Designing a minibinder against ribosomal protein bS6

A tyrosine sits in a loop of our target, beside a sheet that carries both hydrophobic and charged side chains. The target is the small ribosomal subunit protein bS6 from Chloroflexota, and the binder is a helical protein of 94 residues.

Target sequence: MANSDLREYELVFIVQPEMDEQGVAAINDRVGQIVNAQSGSITTTEMWGRRALAYPIGKFFEGQYVLHRFQMLPEAAGEIDRLLRFNENVIRYLLIRTDE

Starting binder: SEKEKILRKVLIKAYKEIKKLYEEGKLSEEEFLKLVAILLMSLEEEDPDPEKVAEEFEKFLKSVKFEDEAVEKEVRKIFENALEEFVKELKKLQ

In silico complex, binder last:
């Protein structure tokens, strides 16, 4: 039986352009660890690569966009927020619950 | 801050509407990413102010070269509705 407490989420974040592929992968791994620890799973990860921003974000003229789609228990949302808020290489992020 | 939480809720709704346009093929990948960046930049660390948010939306939307003017009108309405909802929710904090 499916876990009825799982909710669907999308997480969009922008990583500063100087971080290499291993650094971005490490962030993605940490997101996955939090999601898996809360009985969830990553459905998809879309790596959109380095792209020019429509306008500068602080000193950055480019960013690396990442989109995760996943399921997890809602109480993990705070852990995702803390992970990204405290990562200096994450320029911006938005965690979105999609099954409301 | 409570204002930031309200803004996040409003921007999440706008994101879903813009994503729907992208999934329908009405927005190119570049148009979609630029619009997402505009939404994310509105999440400032400072106390968000509706007049500043409105000015940023208008300024940055002008920088997006939409292929289809009808789609541009749809996108602009999404941002206008988001701003109106933000103001409406802020009034409830009084």
């Amino acid at each position: 039986m499916a876990n009825s407490d799982l909710r669907e989420y999308e997480l969009v974040f922008i990583v500063q352009p100087e971080m290499d592929e291993q650094g971005v992968a490490a962030i993605n791994d940490r997101v996955g660890q939090i999601v898996n620890a809360q009985s969830g799973s990553i459905t998809t990860t879309e790596m959109w690569g380095r792209r020019a921003l429509a306008y500068p974000i602080g000193k950055f003229f480019e960013g690396q966009y990442v989109l995760h789609r996943f399921q997890m228990l809602p109480e993990a949302a705070g852990e995702i927020d803390r992970l990204l808020r405290f990562n200096e290489n994450v320029i911006r992020y938005l965690l979105i619950r999609t099954d409301e | 801050s409570e204002k930031e939480k309200i803004l996040r809720k409003v921007l999440i709704k706008a994101y879903k509407e813009i994503k729907k346009l992208y999934e329908e093929g009405k927005l190119s990948e570049e148009e979609f990413l630029k619009l997402v960046a505009i939404l994310l930049m509105s999440l400032e660390e400072e106390d968000p102010d509706p007049e500043k948010v409105a000015e940023e939306f208008e300024k940055f939307l002008k920088s997006v070269k939409f292929e289809d003017e009808a789609v541009e009108k749809e996108v602009r309405k999404i941002f206008e509705n988001a701003l109106e909802e933000f103001v409406k929710e802020l009034k409830k904090l009084q």

All structures and binding changes here come from a computer model that judges predicted interfaces, and none is measured. At the start, the binder's first two helices lie against the target's strands, while its second and third meet the loop tyrosine, Tyr55. Each candidate is made from the best design so far, and substituted residues always belong to the binder.

We begin with methionine in place of Phe32 and glutamine in place of Phe60. Once these substitutions are made, the predicted interaction is about as strong as before. Met32 lacks the old ring's contact with target Trp48, and Gln60 shifts from target Tyr55 to Ala54. Neither ring seems indispensable, but we keep the starting design.

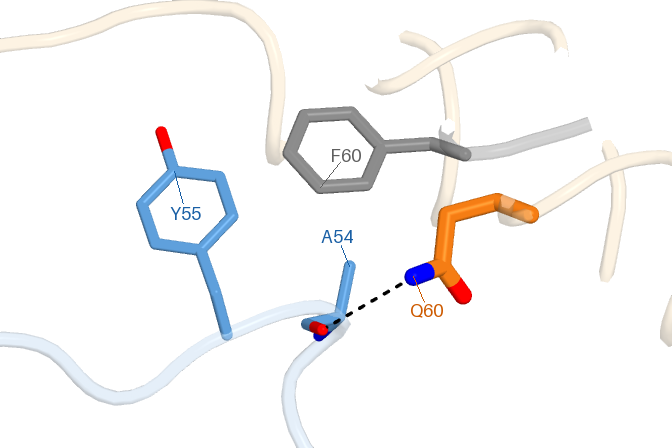
Glutamine in place of Phe60 near target Ala54 and Tyr55, with the old side chain gray, the new one orange and target residues blue. Throughout, dashed lines are the polar contacts of just the one model drawn; the text goes by what most predictions agree on, which may be fewer bonds.

Next come valine in place of Leu11, glycine in place of Gly37's predecessor alanine, arginine in place of Phe60 and alanine in place of Ser63. Set against the starting design, this candidate is a stronger predicted binder, and becomes the best design so far. Position 37 loses its backbone hydrogen bond to target Tyr55, while Arg60 keeps contact with that ring. Binder Glu29 gains a hydrogen bond to target Trp48, and binder Leu40 reaches target Val12. The helix may settle more closely, though no single substitution can take the credit.

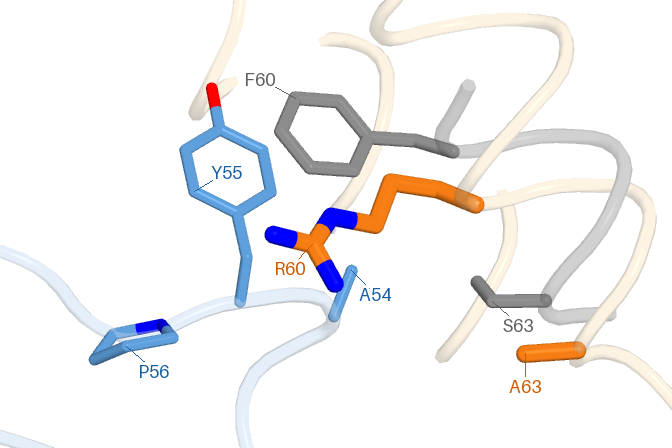
Arginine in place of Phe60 and alanine in place of Ser63, with target Ala54, Tyr55 and Pro56.

Now we examine glutamate in place of Lys19, alanine in place of Glu30, methionine in place of Leu33 and serine in place of Gly37. The result is a predicted loss in binding, and we discard the candidate. The model cannot place it reliably, so only the old contacts guide us: Lys19 pairs with target Glu10, and Leu33 nestles among target Trp48, Arg51 and Tyr65.

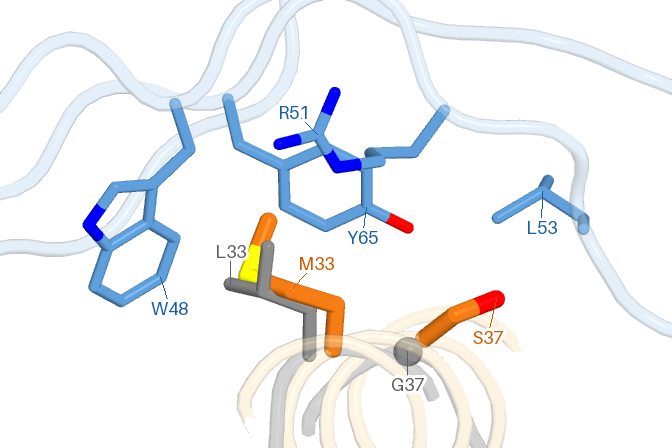
Methionine in place of Leu33 and serine in place of Gly37, with target Trp48, Arg51, Leu53 and Tyr65.

Take histidine in place of Arg60 and glycine in place of Leu83. By the model's reckoning, this candidate binds more strongly, so both go forward. Histidine, like arginine, offers a flat face to target Tyr55, and position 83 has no lasting target contact either way. The contacts do not explain the gain.

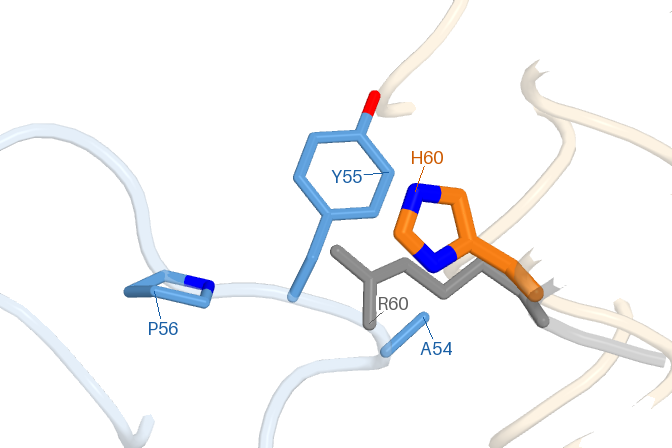
Histidine in place of Arg60, with target Ala54, Tyr55 and Pro56.

With arginine in place of Met41, the binder appears in the model to hold the target more tightly, and we keep this substitution. Methionine rests on target Leu53, Tyr55 and Ile57. Arginine retains the latter two and hydrogen-bonds to the backbone of target Pro56, while the methionine residue's backbone bond to Tyr55 disappears. A long hydrocarbon stem with a polar tip plausibly suits a loop offering both nonpolar side chains and free carbonyls.

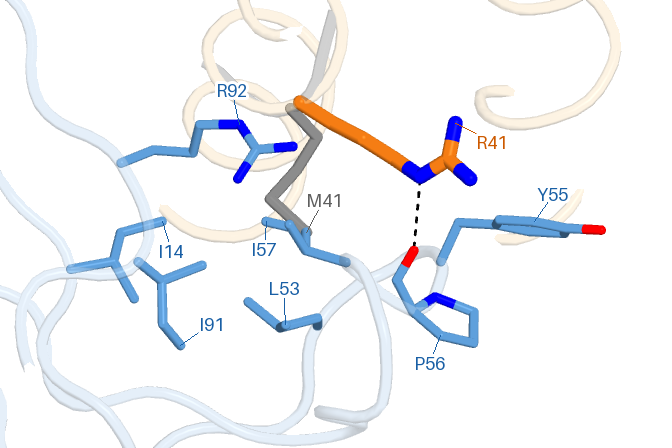
Arginine in place of Met41, with target residues including Leu53, Tyr55, Pro56 and Ile57.

The next candidate has leucine in place of Tyr15, glutamine in place of Arg41, alanine in place of Glu44 and lysine in place of Val64. Once these are made, the predicted interaction is greatly undermined, and none is kept. Gln41 bonds readily to the target's loop backbone, but Ala44 gives up a salt bridge with target Arg92. Leu15 loses tyrosine's hydrogen bond to target Glu10 and its packing on Val12, and only grazes Ile96. New loop contacts evidently cannot offset the other changes.

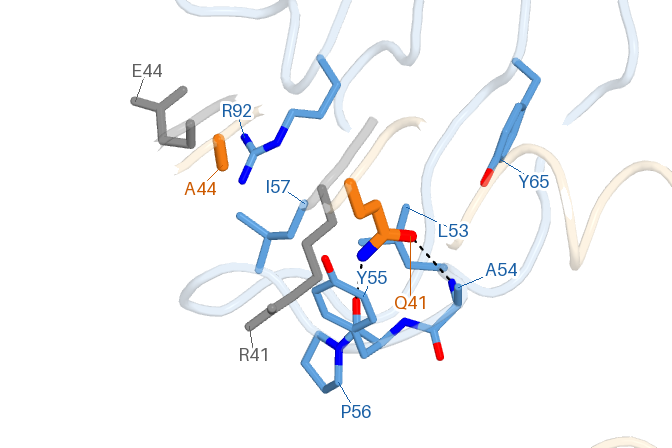
Glutamine in place of Arg41 and alanine in place of Glu44, with target residues including Ala54, Tyr55 and Arg92.

Consider isoleucine in place of both Arg8 and Tyr15, glutamate in place of Lys16 and tryptophan in place of Leu40. Compared with the best design so far, this is a much weaker predicted binder, and is dropped. Its placement is uncertain. Leu40 normally fits among target Val12, Ile14, Arg92, Tyr93 and Leu94, where tryptophan may be too bulky. The hydrogen bonds from Tyr15 to target Glu10 and from Lys16 to the backbone of target Arg97 are also at stake.

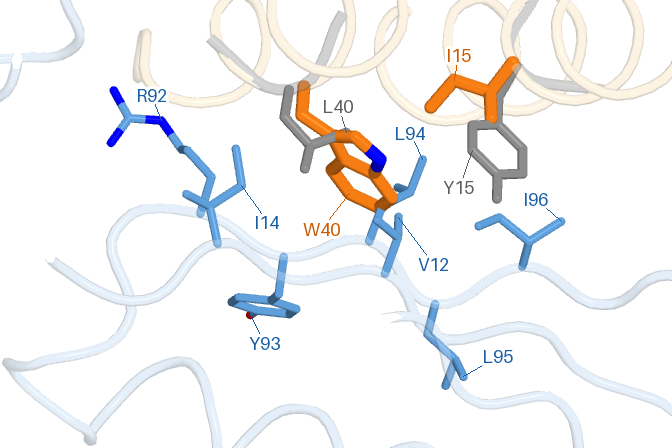
Tryptophan in place of Leu40 and isoleucine in place of Tyr15, laid onto the earlier design's pose beside target Val12, Ile14, Leu94 and Ile96.

We turn to glycine in place of Tyr15, proline in place of Arg41, aspartate in place of Glu44 and serine in place of Ala63. The result is a large predicted loss in binding, so we move on without them. Gly15 and Asp44 have no stable hold on the target. Pro41 abandons the target's loop, and proline also tends to disrupt helices. A new hydrogen bond from Ser63 to the backbone of target Ala54 seems poor compensation.

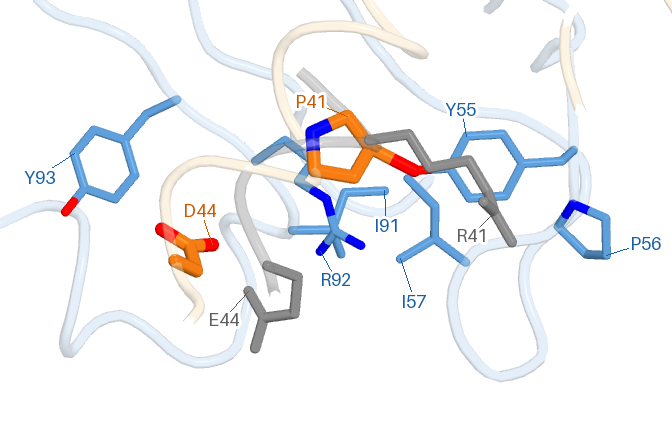
Proline in place of Arg41 and aspartate in place of Glu44, with target residues including Tyr55, Ile57 and Arg92.

Now take lysine in place of Glu44 alone. By the model's reckoning, binding is stronger, and this becomes the best design so far. Lysine still lies against target Arg92, but the salt bridge is gone. The contacts leave the gain unexplained, although they show that this ion pair is dispensable in the model.

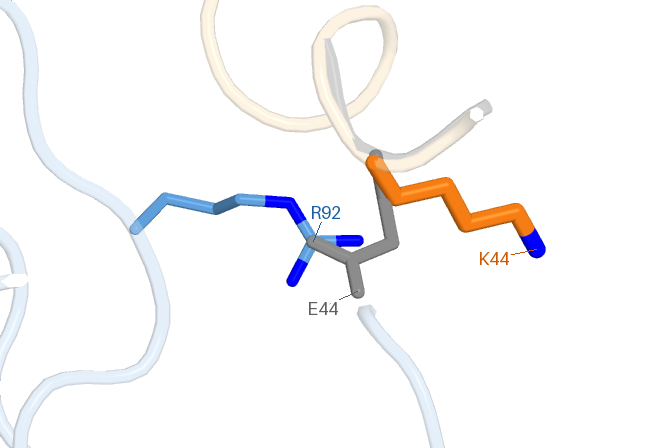
Lysine in place of Glu44, with target Arg92.

With alanine in place of Arg8, asparagine in place of Val36, tyrosine in place of Gly37 and valine in place of Arg41, the binder is predicted to bind far less tightly. We set it aside, and it yields no trustworthy complex. Gly37 lies close to target Ile14, Ile57 and Tyr65, so a ring there may hold the helix away. Valine also lacks the polar tip with which Arg41 reaches the target's loop backbone.

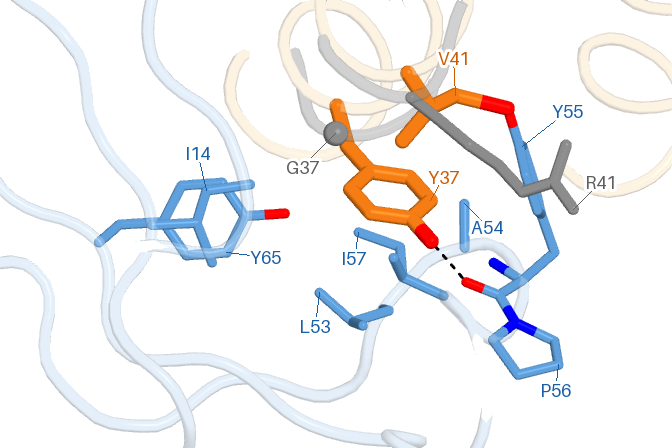
Tyrosine in place of Gly37 and valine in place of Arg41, with target residues including Ile14, Tyr55, Ile57 and Tyr65.

Once arginine is put in place of Glu2, the predicted interaction is essentially preserved. Neither side chain engages the target, which probably explains why reversing the charge matters so little. The best design so far stands.

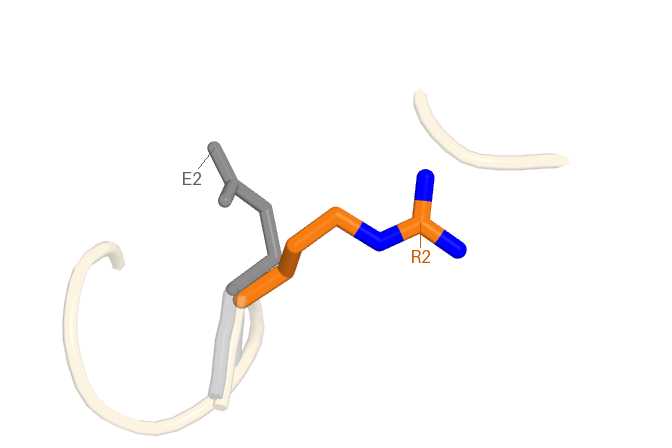
Arginine in place of Glu2, with no target residue close enough to draw.

Next are arginine in place of Lys16, valine in place of Leu33, lysine in place of Leu40 and leucine in place of Arg41. Set against the best design so far, this candidate is a far weaker predicted binder and is discarded. With no dependable pose, we can only infer that a charge at position 40 suits the target's hydrophobic patch poorly, and that valine may fall short of target Trp48 and Tyr65.

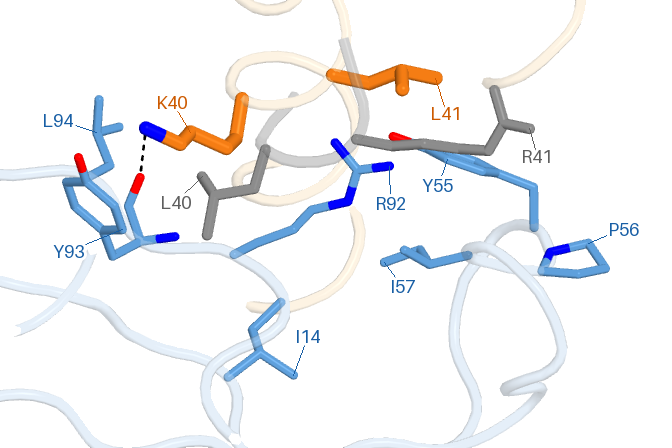
Lysine in place of Leu40 and leucine in place of Arg41, with target residues including Ile14, Tyr55 and Leu94.

We then examine methionine in place of both Tyr15 and Leu40, aspartate in place of Glu29 and tyrosine in place of Leu33. The result is a steep predicted loss, and nothing carries forward. The model finds no convincing arrangement. Met15 lacks the hydroxyl that meets target Glu10, and the shorter Asp29 may miss the salt bridge with target Arg51, but the causes cannot be separated.

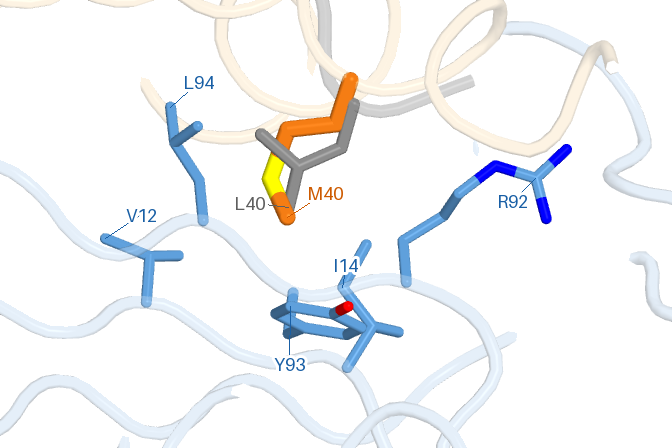
Methionine in place of Leu40, with target Val12, Ile14, Arg92, Tyr93 and Leu94.

Arginine in place of Glu2 returns, alongside threonine in place of Leu35, leucine in place of Glu58 and isoleucine in place of Val87. By the model's reckoning, this candidate binds more strongly, and all four are kept. None of these positions holds the target directly. Binder Glu29 regains its hydrogen bond to target Trp48, while binder Val36 leaves target Tyr65 and binder Lys59 largely releases target Tyr55. The effect is presumably indirect.

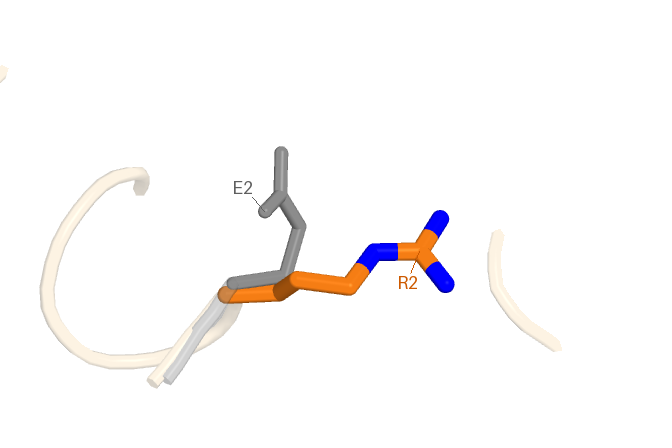
Arginine in place of Glu2, with no target residue within drawing distance.

With arginine in place of Lys16, serine in place of Tyr22, tyrosine in place of Leu40 and arginine in place of Glu45, the binder appears in the model to bind much less tightly, and is dropped. It cannot be positioned with confidence. Tyr22 only brushes target Trp48 and Glu45 makes no lasting contact, so suspicion falls on crowding at position 40 or on disturbing Lys16 beside target Ile96.

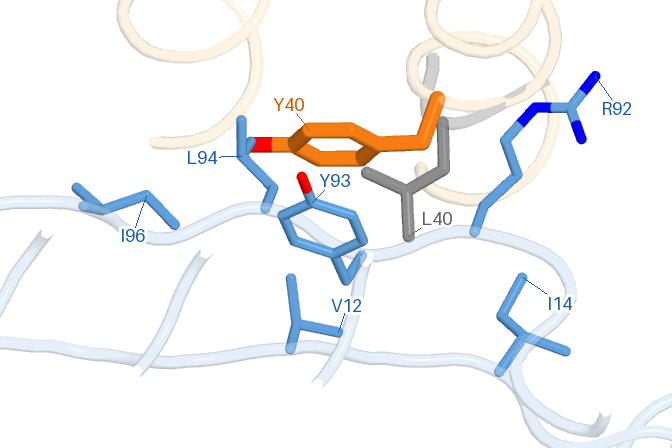
Tyrosine in place of Leu40, laid onto the earlier design's pose beside target residues including Val12, Ile14 and Leu94.

Now comes glutamate in place of Lys19 by itself. Once it is made, the predicted interaction is weakened, so lysine stays. Lysine forms a salt bridge with target Glu10 while sitting near the like charge of target Arg69. Glutamate reverses this, pairing with Arg69 and facing Glu10. We infer that complementing Glu10 matters more at this position.

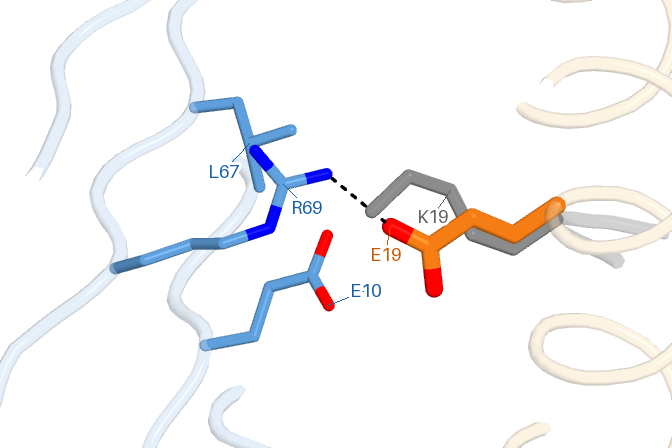
Glutamate in place of Lys19, with target Glu10, Leu67 and Arg69.

Consider isoleucine in place of Arg8, tryptophan in place of both Val11 and Glu45, and methionine in place of Lys34. Against the best design so far, this is a much weaker predicted binder, and we leave it. Ile8 loosens the contact with target Leu94, Met34 keeps target Ala54 but loses Ala52, and binder Glu29 and Phe32 each lose a contact with target Trp48. The new tryptophans merely skim the target, so their bulk seems to buy little.

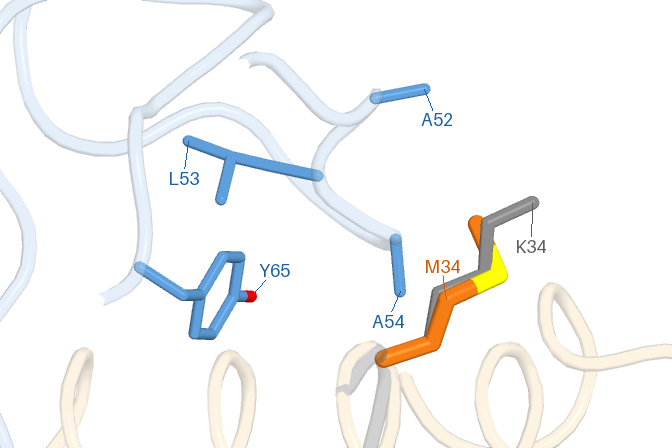
Methionine in place of Lys34, with target Ala52, Leu53, Ala54 and Tyr65.

Here we examine arginine in place of Lys19, serine in place of Val36, isoleucine in place of Leu40 and methionine in place of Lys59. The result is a large predicted loss in binding, and the candidate is discarded. Arg19 preserves the salt bridge with target Glu10. Ile40, however, loses target Ile14 and the backbone hydrogen bond to target Arg92, and binder Lys16 loses its bond to target Arg97. Side-chain shape at position 40 may matter, though the other substitutions could contribute.

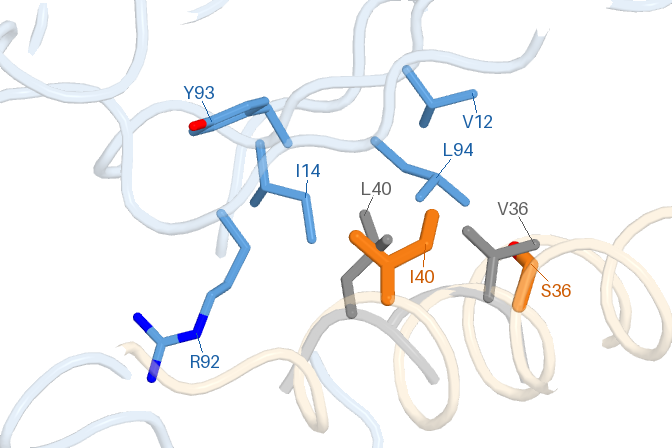
Isoleucine in place of Leu40 and serine in place of Val36, with target Val12, Ile14, Arg92, Tyr93 and Leu94.

The best design overall therefore carries Arg2, Val11, Thr35, Gly37, Arg41, Lys44, Leu58, His60, Ala63, Gly83 and Ile87. It is predicted to bind far better than the start, with a confidently modelled interface.

Final binder: SRKEKILRKVVIKAYKEIKKLYEEGKLSEEEFLKTVGILLRSLKEEDPDPEKVAEEFLKHLKAVKFEDEAVEKEVRKIFENAGEEFIKELKKLQ

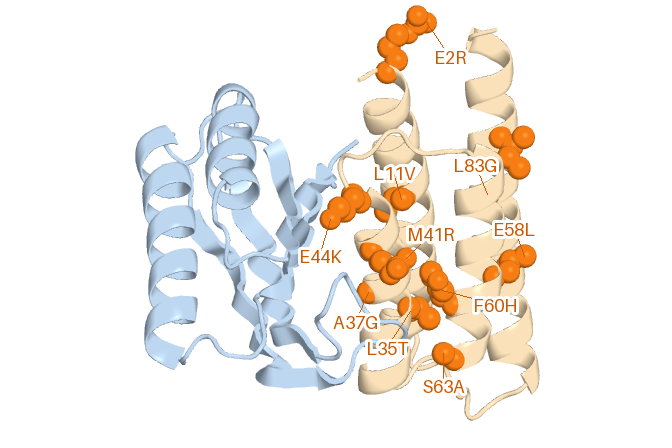
The final complex, with the target pale blue, the binder pale orange and side chains that differ from the start as orange spheres.

What does this target want? The predictions favor covering its hydrophobic strand residues Val12, Ile14, Leu94 and Ile96 with binder Ile12, Tyr15 and Leu40. Every candidate replacing Tyr15 or Leu40 fares far worse, although neither is ever changed alone. Around that patch, they favor a tyrosine hydroxyl at binder position 15 and a positive charge at 19 for target Glu10, with Lys16 reaching the backbone of target Arg97. Binder Glu29 and Leu33 serve target Trp48 and Arg51.

At the target's Tyr55 loop, the predictions favor arginine at binder position 41, which both packs and hydrogen-bonds, and accommodate histidine at 60 and a tiny residue at 37. They argue against an acid at 19 and, less directly, against bulk at 37 and bulk or charge at 40. They give no reason to preserve a salt bridge from position 44 to target Arg92.